The target was a BlaI/MecI/CopY family transcriptional regulator from Bacillota.

Target sequence: MEYKLGEIEMKFADLIWENEPITSGELAKRCEKALCWKKSTTYTILRRVCDRGLFRNDSGIVTSCVSKMEFLTKRSEQFVEDTFEGSLPRFLTAFTAGKRLSEREVAALKKIIEANSR

Starting antibody Fv, numbered sequentially along each chain: VH: EVQLVQSGAEVKKPGASVKVSCKASGYTSDSVRTHWVRQAPGQGLEWIGGILPYTDTAKYRQKFQGRVTMTADTSTSTVYMELSSLRSEDTAVYYCARGDTESGFSPLGYLMAVWGQGTLVTVSS VL: DVQVTQSPSSLSASVGDRVTITCRSSQSFSYRKHLSLLSWYLHKPGKAPQLLIYEAFLNGSGVPDRFSGSGSGTDFTLTISSLQPEDFATYYCMQGLKSRPTFGQGTKVEIK

Predicted complex (target, then binder):
Amino acid sequence: MEYKLGEIEMKFADLIWENEPITSGELAKRCEKALCWKKSTTYTILRRVCDRGLFRNDSGIVTSCVSKMEFLTKRSEQFVEDTFEGSLPRFLTAFTAGKRLSEREVAALKKIIEANSR
Amino acid sequence: EVQLVQSGAEVKKPGASVKVSCKASGYTSDSVRTHWVRQAPGQGLEWIGGILPYTDTAKYRQKFQGRVTMTADTSTSTVYMELSSLRSEDTAVYYCARGDTESGFSPLGYLMAVWGQGTLVTVSS
Amino acid sequence: DVQVTQSPSSLSASVGDRVTITCRSSQSFSYRKHLSLLSWYLHKPGKAPQLLIYEAFLNGSGVPDRFSGSGSGTDFTLTISSLQPEDFATYYCMQGLKSRPTFGQGTKVEIK
């Protein structure tokens, strides 16, 4: 399963996560209003994300297969695995190469690392 | 950096409705959930509901379901809360609140990092 | 909705004291044990609430280090290491599960 969505697809996914269970017709109405999508675009993208296993369309009733939190967690893990060979230190080295972290960011990261060191 | 400015105080009779506005500075108000919280005299903070403007999706605390409606006008970066069938116990200060970009590890939209100044709504006969 | 309960309901303290406030939830917040959707707020009469701590232990913008949060699962703690005159206020924890926040009942910290 691939845990990647483009920016526009992420807004579409948020419409489902915020409104599920939702009919595909109602989803199309919300996408027309929020994203300026034609109904055909909504149904095409819906089919695509369902084929990827992220959402399910049961006779016109759309629900998620993964929660938003699970999606974001797995996307982060997959990115580090795919791009940095699963190495969090390599990721952080690259992330900070052209950017100074603020004192708040450093303090927060230290707390996060310590909370998860067991 | 982000500021929330609310409409002025309201005095209402029982049975009426009130509509409170919350205007945000900045573009991010569309993609960040705005919450409404109230405090009645002598009481604690109480979440009423929240709206995510770009999906036009609102969630309400069950106790307010059927009496509250939240809407957004993305062209003016303004969120509205309307509470109908007002009762004396609805007398409270009403706040809007939302996340900011400094809370970048809070992707679920629950956080209330920035608050409006509050709107006193008084319901009396 | 998830319920959160604070303890104590009020306390009296002097400037310089260490203050501890607890928040207990009816449900665990931690799906991945390290991400707790719990925040702490300070509220003074006539002013808007102010974020102090988010995700159980991270300080909000401009929040001094004397404020710290800890805990996981169902039990969380706000600590003020050395109480200052401006810290006399009511403190609230808030859970954020399913984007449906619930506040605790509050803890009033009064000058002794």

Nothing was measured in a laboratory: every structure and every effect was a computational prediction.

## Mutant 1: light L58V/G60Y

Light Leu58 lay against target Ala108 and Ile112, while light Gly60 grazed target Arg104. With L58V/G60Y, computed binding went down sharply, and the starting Fv remained the parent sequence. No reliable pose emerged, so lost hydrophobic packing and crowding by tyrosine were only possible explanations.

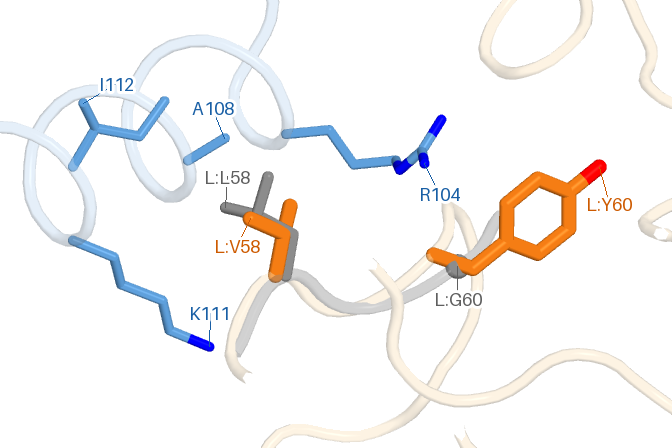
Light L58V/G60Y laid onto the parent's pose near target Arg104, Ala108, Lys111 and Ile112, with old side chains gray, new ones orange and target residues blue. Dashes in these pictures mark polar contacts in a single prediction; the text goes by what most predictions agree on, which may be fewer bonds.

## Mutant 2: heavy T55I

Heavy Thr55, in CDR-H2, touched target Asp14 and Leu15. T55I ranked far higher and became the parent sequence. Isoleucine kept both contacts and reached target Glu18, while heavy Phe105, heavy Pro107 and light Tyr31 gained contacts along target Lys68 to Glu70. A branched side chain without the hydroxyl probably suited the nonpolar surface of Leu15 better.

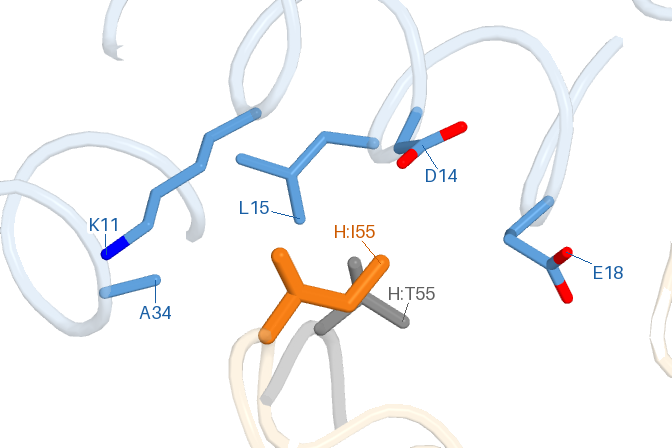
Heavy T55I beside target Lys11, Asp14, Leu15, Glu18 and Ala34.

## Mutant 3: heavy S103Y/light Y31F

Heavy Ser103 had no lasting target contact, and light Tyr31 rested on target Met69 and Glu70. Together, S103Y/Y31F were predicted to strengthen binding, and both were carried forward. Heavy Tyr103 now lay against target Arg104, light Phe31 added target Thr73, and heavy Phe105 shifted from target Met69 to Leu72. Either new ring could have helped by extending the packing.

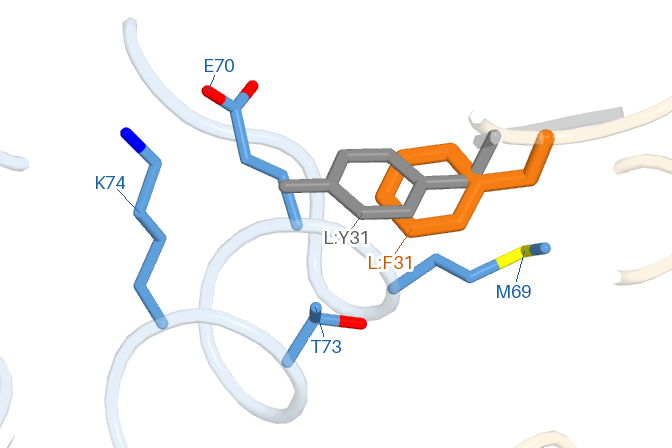
Light Y31F with target Met69, Glu70, Thr73 and Lys74.

## Mutant 4: light F29A

F29A removed a light-chain ring that made no persistent contact with the target. Computed binding was essentially unchanged, and the parent sequence was kept. Alanine made no contact either, suggesting that this CDR-L1 position contributed little.

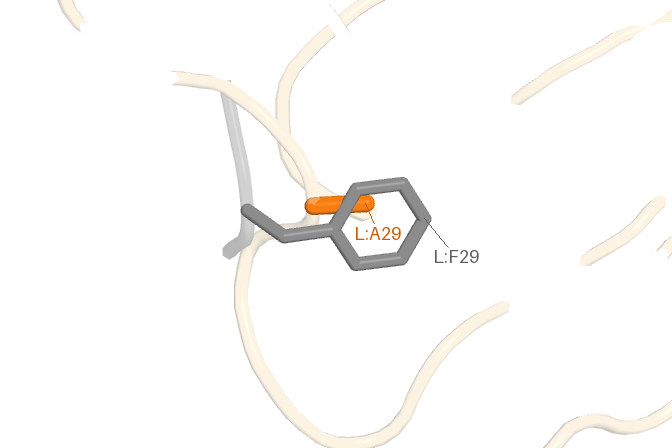
Light F29A, with no target residue near enough to draw.

## Mutant 5: heavy L52D/L108Y

Heavy Leu52 touched target Glu18, and heavy Leu108 sat against target Lys68 and Met69. L52D/L108Y was predicted to destabilize the complex severely and was discarded. Its contacts could not be modelled with confidence. Aspartate may have repelled Glu18, or tyrosine may have been too large for the leucine's place.

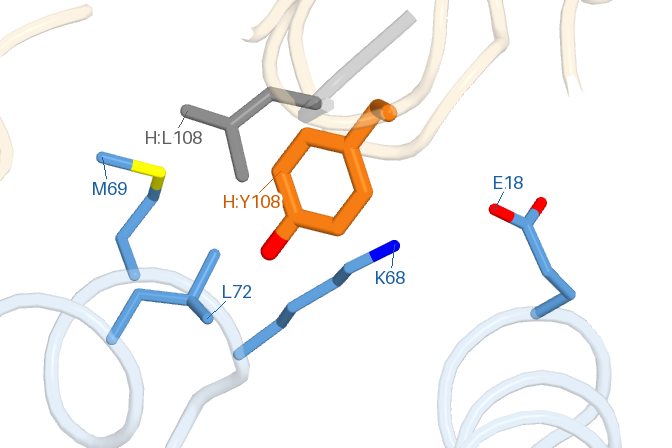
Heavy L108Y with target Glu18, Lys68, Met69 and Leu72.

## Mutant 6: heavy R33S

Heavy Arg33 formed a salt bridge with target Glu18. R33S ranked about level with the parent sequence and was not adopted. Serine lost the contact, but light Ser99 gained a hydrogen bond to Glu18 and heavy Lys59 gained one to its backbone, which may have compensated.

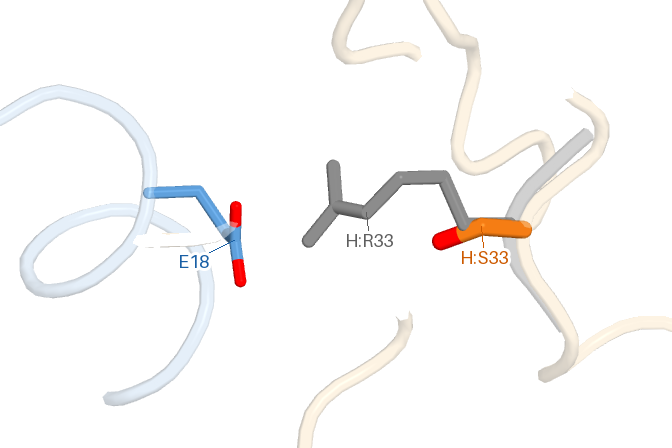
Heavy R33S near target Glu18.

## Mutant 7: heavy R33N/E102Y

Heavy Arg33 and Glu102 made salt bridges with target Glu18 and Arg104, respectively. R33N/E102Y underperformed in silico and was set aside. Asparagine found no steady partner, and tyrosine lay against target Arg104 and Glu105, while heavy Tyr103 and Phe105 lost their packing. Since serine had been tolerated at heavy position 33, disturbance of CDR-H3 by the bulky tyrosine seemed the likelier cause, though it was not isolated.

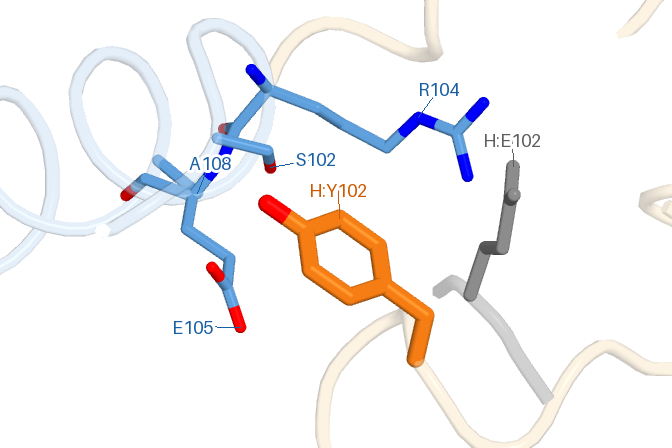
Heavy E102Y beside target Ser102, Arg104, Glu105 and Ala108.

## Mutant 8: light R32I/F57V

Light Arg32 touched target Thr73 and paired with Glu77, close to the like charge of Lys74. Light Phe57 covered target Lys111, Ile112 and Ala115. R32I/F57V was predicted to weaken binding, so the parent sequence stood. Isoleucine met target Met69 instead, valine only brushed Lys111, and light Phe31 lost target Glu70 and Thr73. The missing salt bridge, the missing aromatic surface or both could have been responsible.

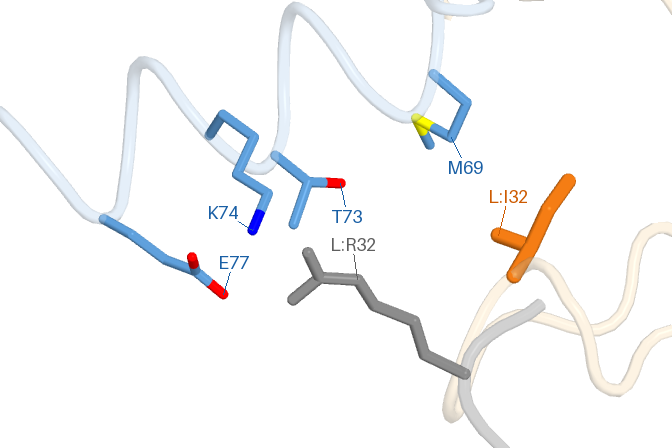
Light R32I with target Met69, Thr73, Lys74 and Glu77.

## Mutant 9: heavy Y103H/F105W

Heavy Tyr103 and Phe105 rested on target Arg104 and Leu72, respectively. Y103H/F105W left computed binding about where it was and was not retained. Histidine made only glancing contact with Arg104, while tryptophan kept Leu72. The loop apparently accepted other aromatic rings at these positions.

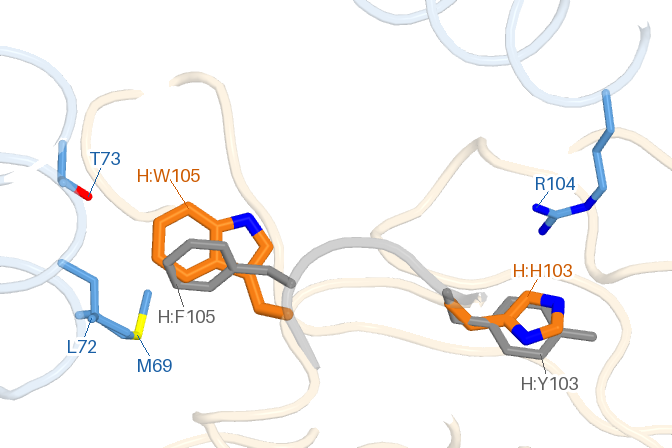
Heavy Y103H/F105W near target Met69, Leu72, Thr73 and Arg104.

## Mutant 10: light S61G

Light Ser61 sat just within reach of target Arg104. S61G made no appreciable difference to the ranking, and the parent sequence stayed. Glycine was similarly peripheral, so the serine hydroxyl probably mattered little.

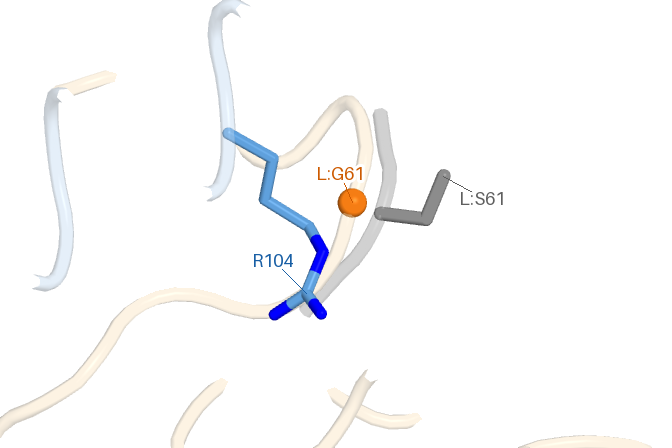
Light S61G beside target Arg104.

## Mutant 11: heavy I55W

Heavy Ile55 nestled against target Asp14, Leu15 and Glu18. Computed binding went down steeply with I55W, which was rejected. Tryptophan reached target Lys11 and Ala34 and hydrogen-bonded to Asp14, but neighboring heavy Tyr54 lost its hold on Lys11 and Asp14, including its own hydrogen bond. The large ring seemed to gain contacts by displacing a more useful neighbor.

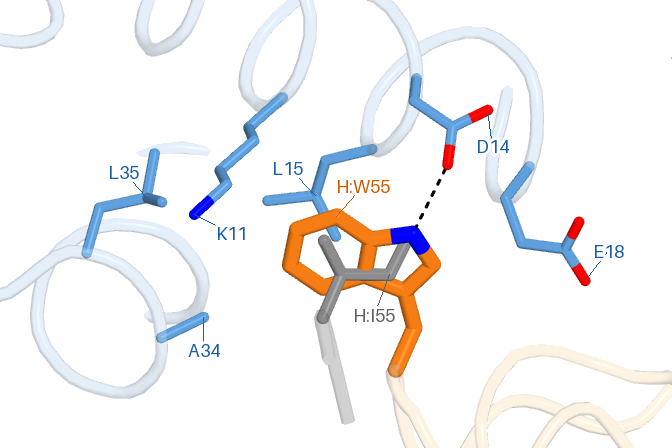
Heavy I55W among target Lys11, Asp14, Leu15, Glu18, Ala34 and Leu35.

## Mutant 12: heavy D56E/F105M

Heavy Asp56 formed a salt bridge with target Lys33, and heavy Phe105 touched target Leu72. D56E/F105M ranked lower and was dropped. Glutamate scarcely met Lys33 despite keeping the charge, and methionine made no lasting contact. Side-chain length and shape may have mattered at either site, but the pairing left their effects unresolved.

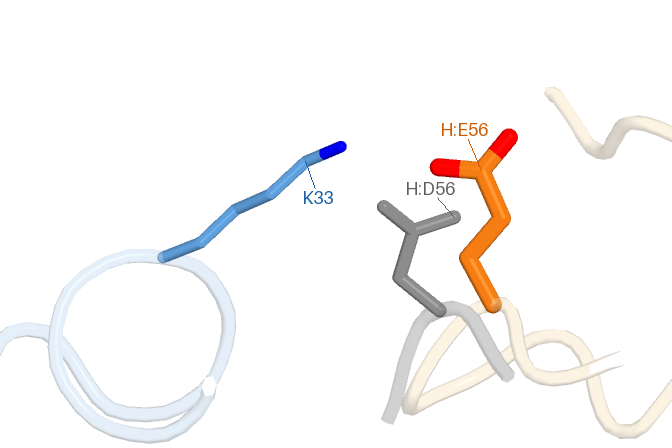
Heavy D56E near target Lys33.

## Mutant 13: heavy P107S/light H34S

The backbone of heavy Pro107 hydrogen-bonded to target Lys68, while light His34 both packed against and hydrogen-bonded to target Asn116. In silico, P107S/H34S performed much like the parent sequence, which was kept. Neither serine preserved the hydrogen bond, suggesting that these interactions were dispensable.

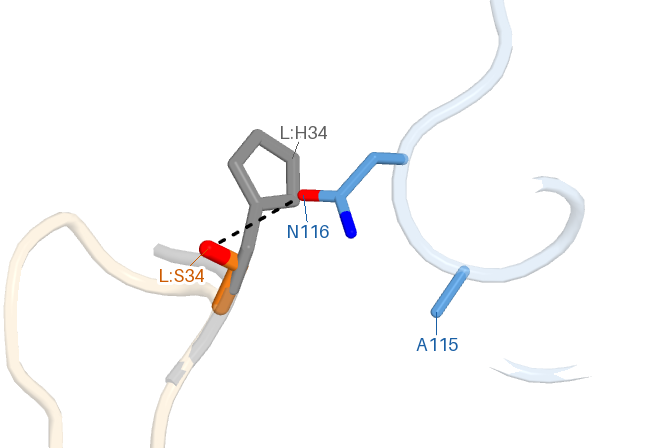
Light H34S with target Ala115 and Asn116.

## Mutant 14: heavy I55F/light F57V

Heavy Ile55 contacted target Asp14, Leu15 and Glu18, and light Phe57 contacted target Lys111, Ile112 and Ala115. I55F/F57V was predicted to weaken binding greatly and went no further. There was no trustworthy pose to inspect. The new ring may have crowded its site, as tryptophan appeared to, while valine may have been too small to cover the other helix.

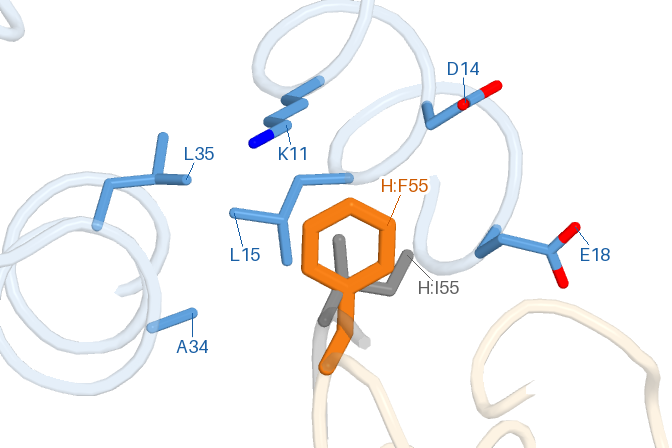
Heavy I55F with target Lys11, Asp14, Leu15, Glu18, Ala34 and Leu35.

## Mutant 15: heavy F105K

F105K replaced the heavy-chain ring lying against target Leu72 with a charged side chain. The mutation was predicted to destabilize the complex, and phenylalanine was retained. Lysine found no stable partner, and heavy Thr57 and Pro107 also lost contacts. A flexible, charged residue was probably a poor match for this hydrophobic patch.

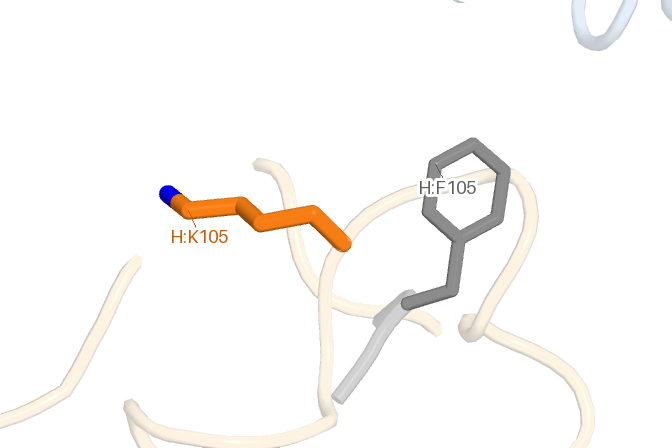
Heavy F105K, with the parent laid onto the mutant's pose and no target residue close enough to draw.

## Mutant 16: heavy E102S/light R100P

Heavy Glu102 made a salt bridge with target Arg104, whereas light Arg100, in CDR-L3, had no regular target contact. E102S/R100P outperformed the parent sequence in silico and replaced it. Serine hydrogen-bonded to Arg104, proline stayed off the target, and heavy Phe105 regained target Met69, although heavy Thr57, heavy Pro107 and light His34 lost contacts. These changes did not clearly explain the gain, which might have come from a better-fitting serine or a loop stiffened by proline.

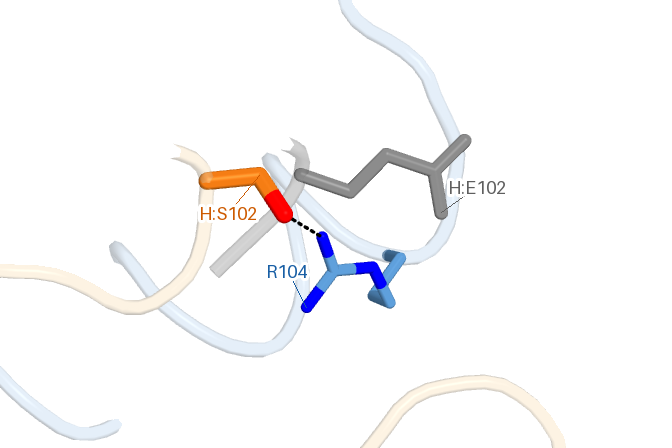
Heavy E102S beside target Arg104.

## What the predictions favored

Mutant 16 was the best design and ranked far higher than the starting Fv. It carried heavy T55I/E102S/S103Y and light Y31F/R100P.

Final sequence: VH: EVQLVQSGAEVKKPGASVKVSCKASGYTSDSVRTHWVRQAPGQGLEWIGGILPYIDTAKYRQKFQGRVTMTADTSTSTVYMELSSLRSEDTAVYYCARGDTSYGFSPLGYLMAVWGQGTLVTVSS VL: DVQVTQSPSSLSASVGDRVTITCRSSQSFSFRKHLSLLSWYLHKPGKAPQLLIYEAFLNGSGVPDRFSGSGSGTDFTLTISSLQPEDFATYYCMQGLKSPPTFGQGTKVEIK

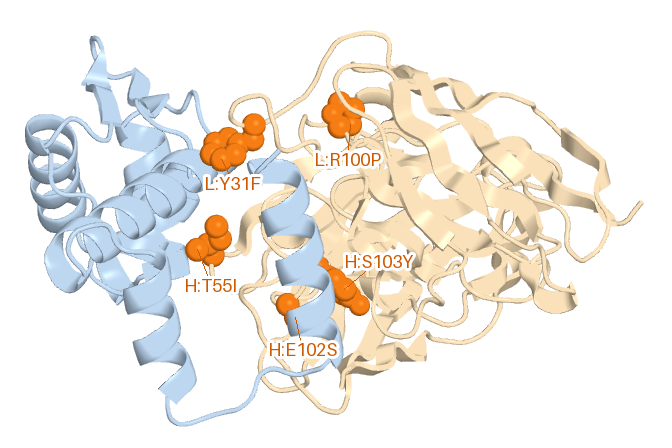
The final complex, with the target pale blue, the binder pale orange and side chains that differ from the start as orange spheres.

The predictions favored well-fitted nonpolar side chains on three helical surfaces of the target. Around target Asp14, Leu15 and Glu18, the clearest preference was for a medium-sized, branched residue at heavy position 55, leaving room for heavy Tyr54. Heavy Leu52 and the salt bridge from heavy Asp56 to target Lys33 completed this patch.

Along target Met69 to Thr73, the predictions favored an aromatic ring at heavy position 105, accompanied by heavy Leu108 and light Phe31, with light Arg32 reaching target Glu77. From target Arg104 to Ala115, they favored a small polar residue at heavy position 102, a ring at heavy position 103, and the hydrophobic pair of light Phe57 and Leu58. Most of these preferences rested on paired mutations and were therefore less certain than those at heavy positions 55 and 105.

The changes to avoid, by these predictions, were large rings at heavy position 55 and lysine at heavy position 105. More tentatively, they included an acid next to target Glu18, tyrosine at heavy position 102 or 108, and smaller side chains at light positions 57 and 58.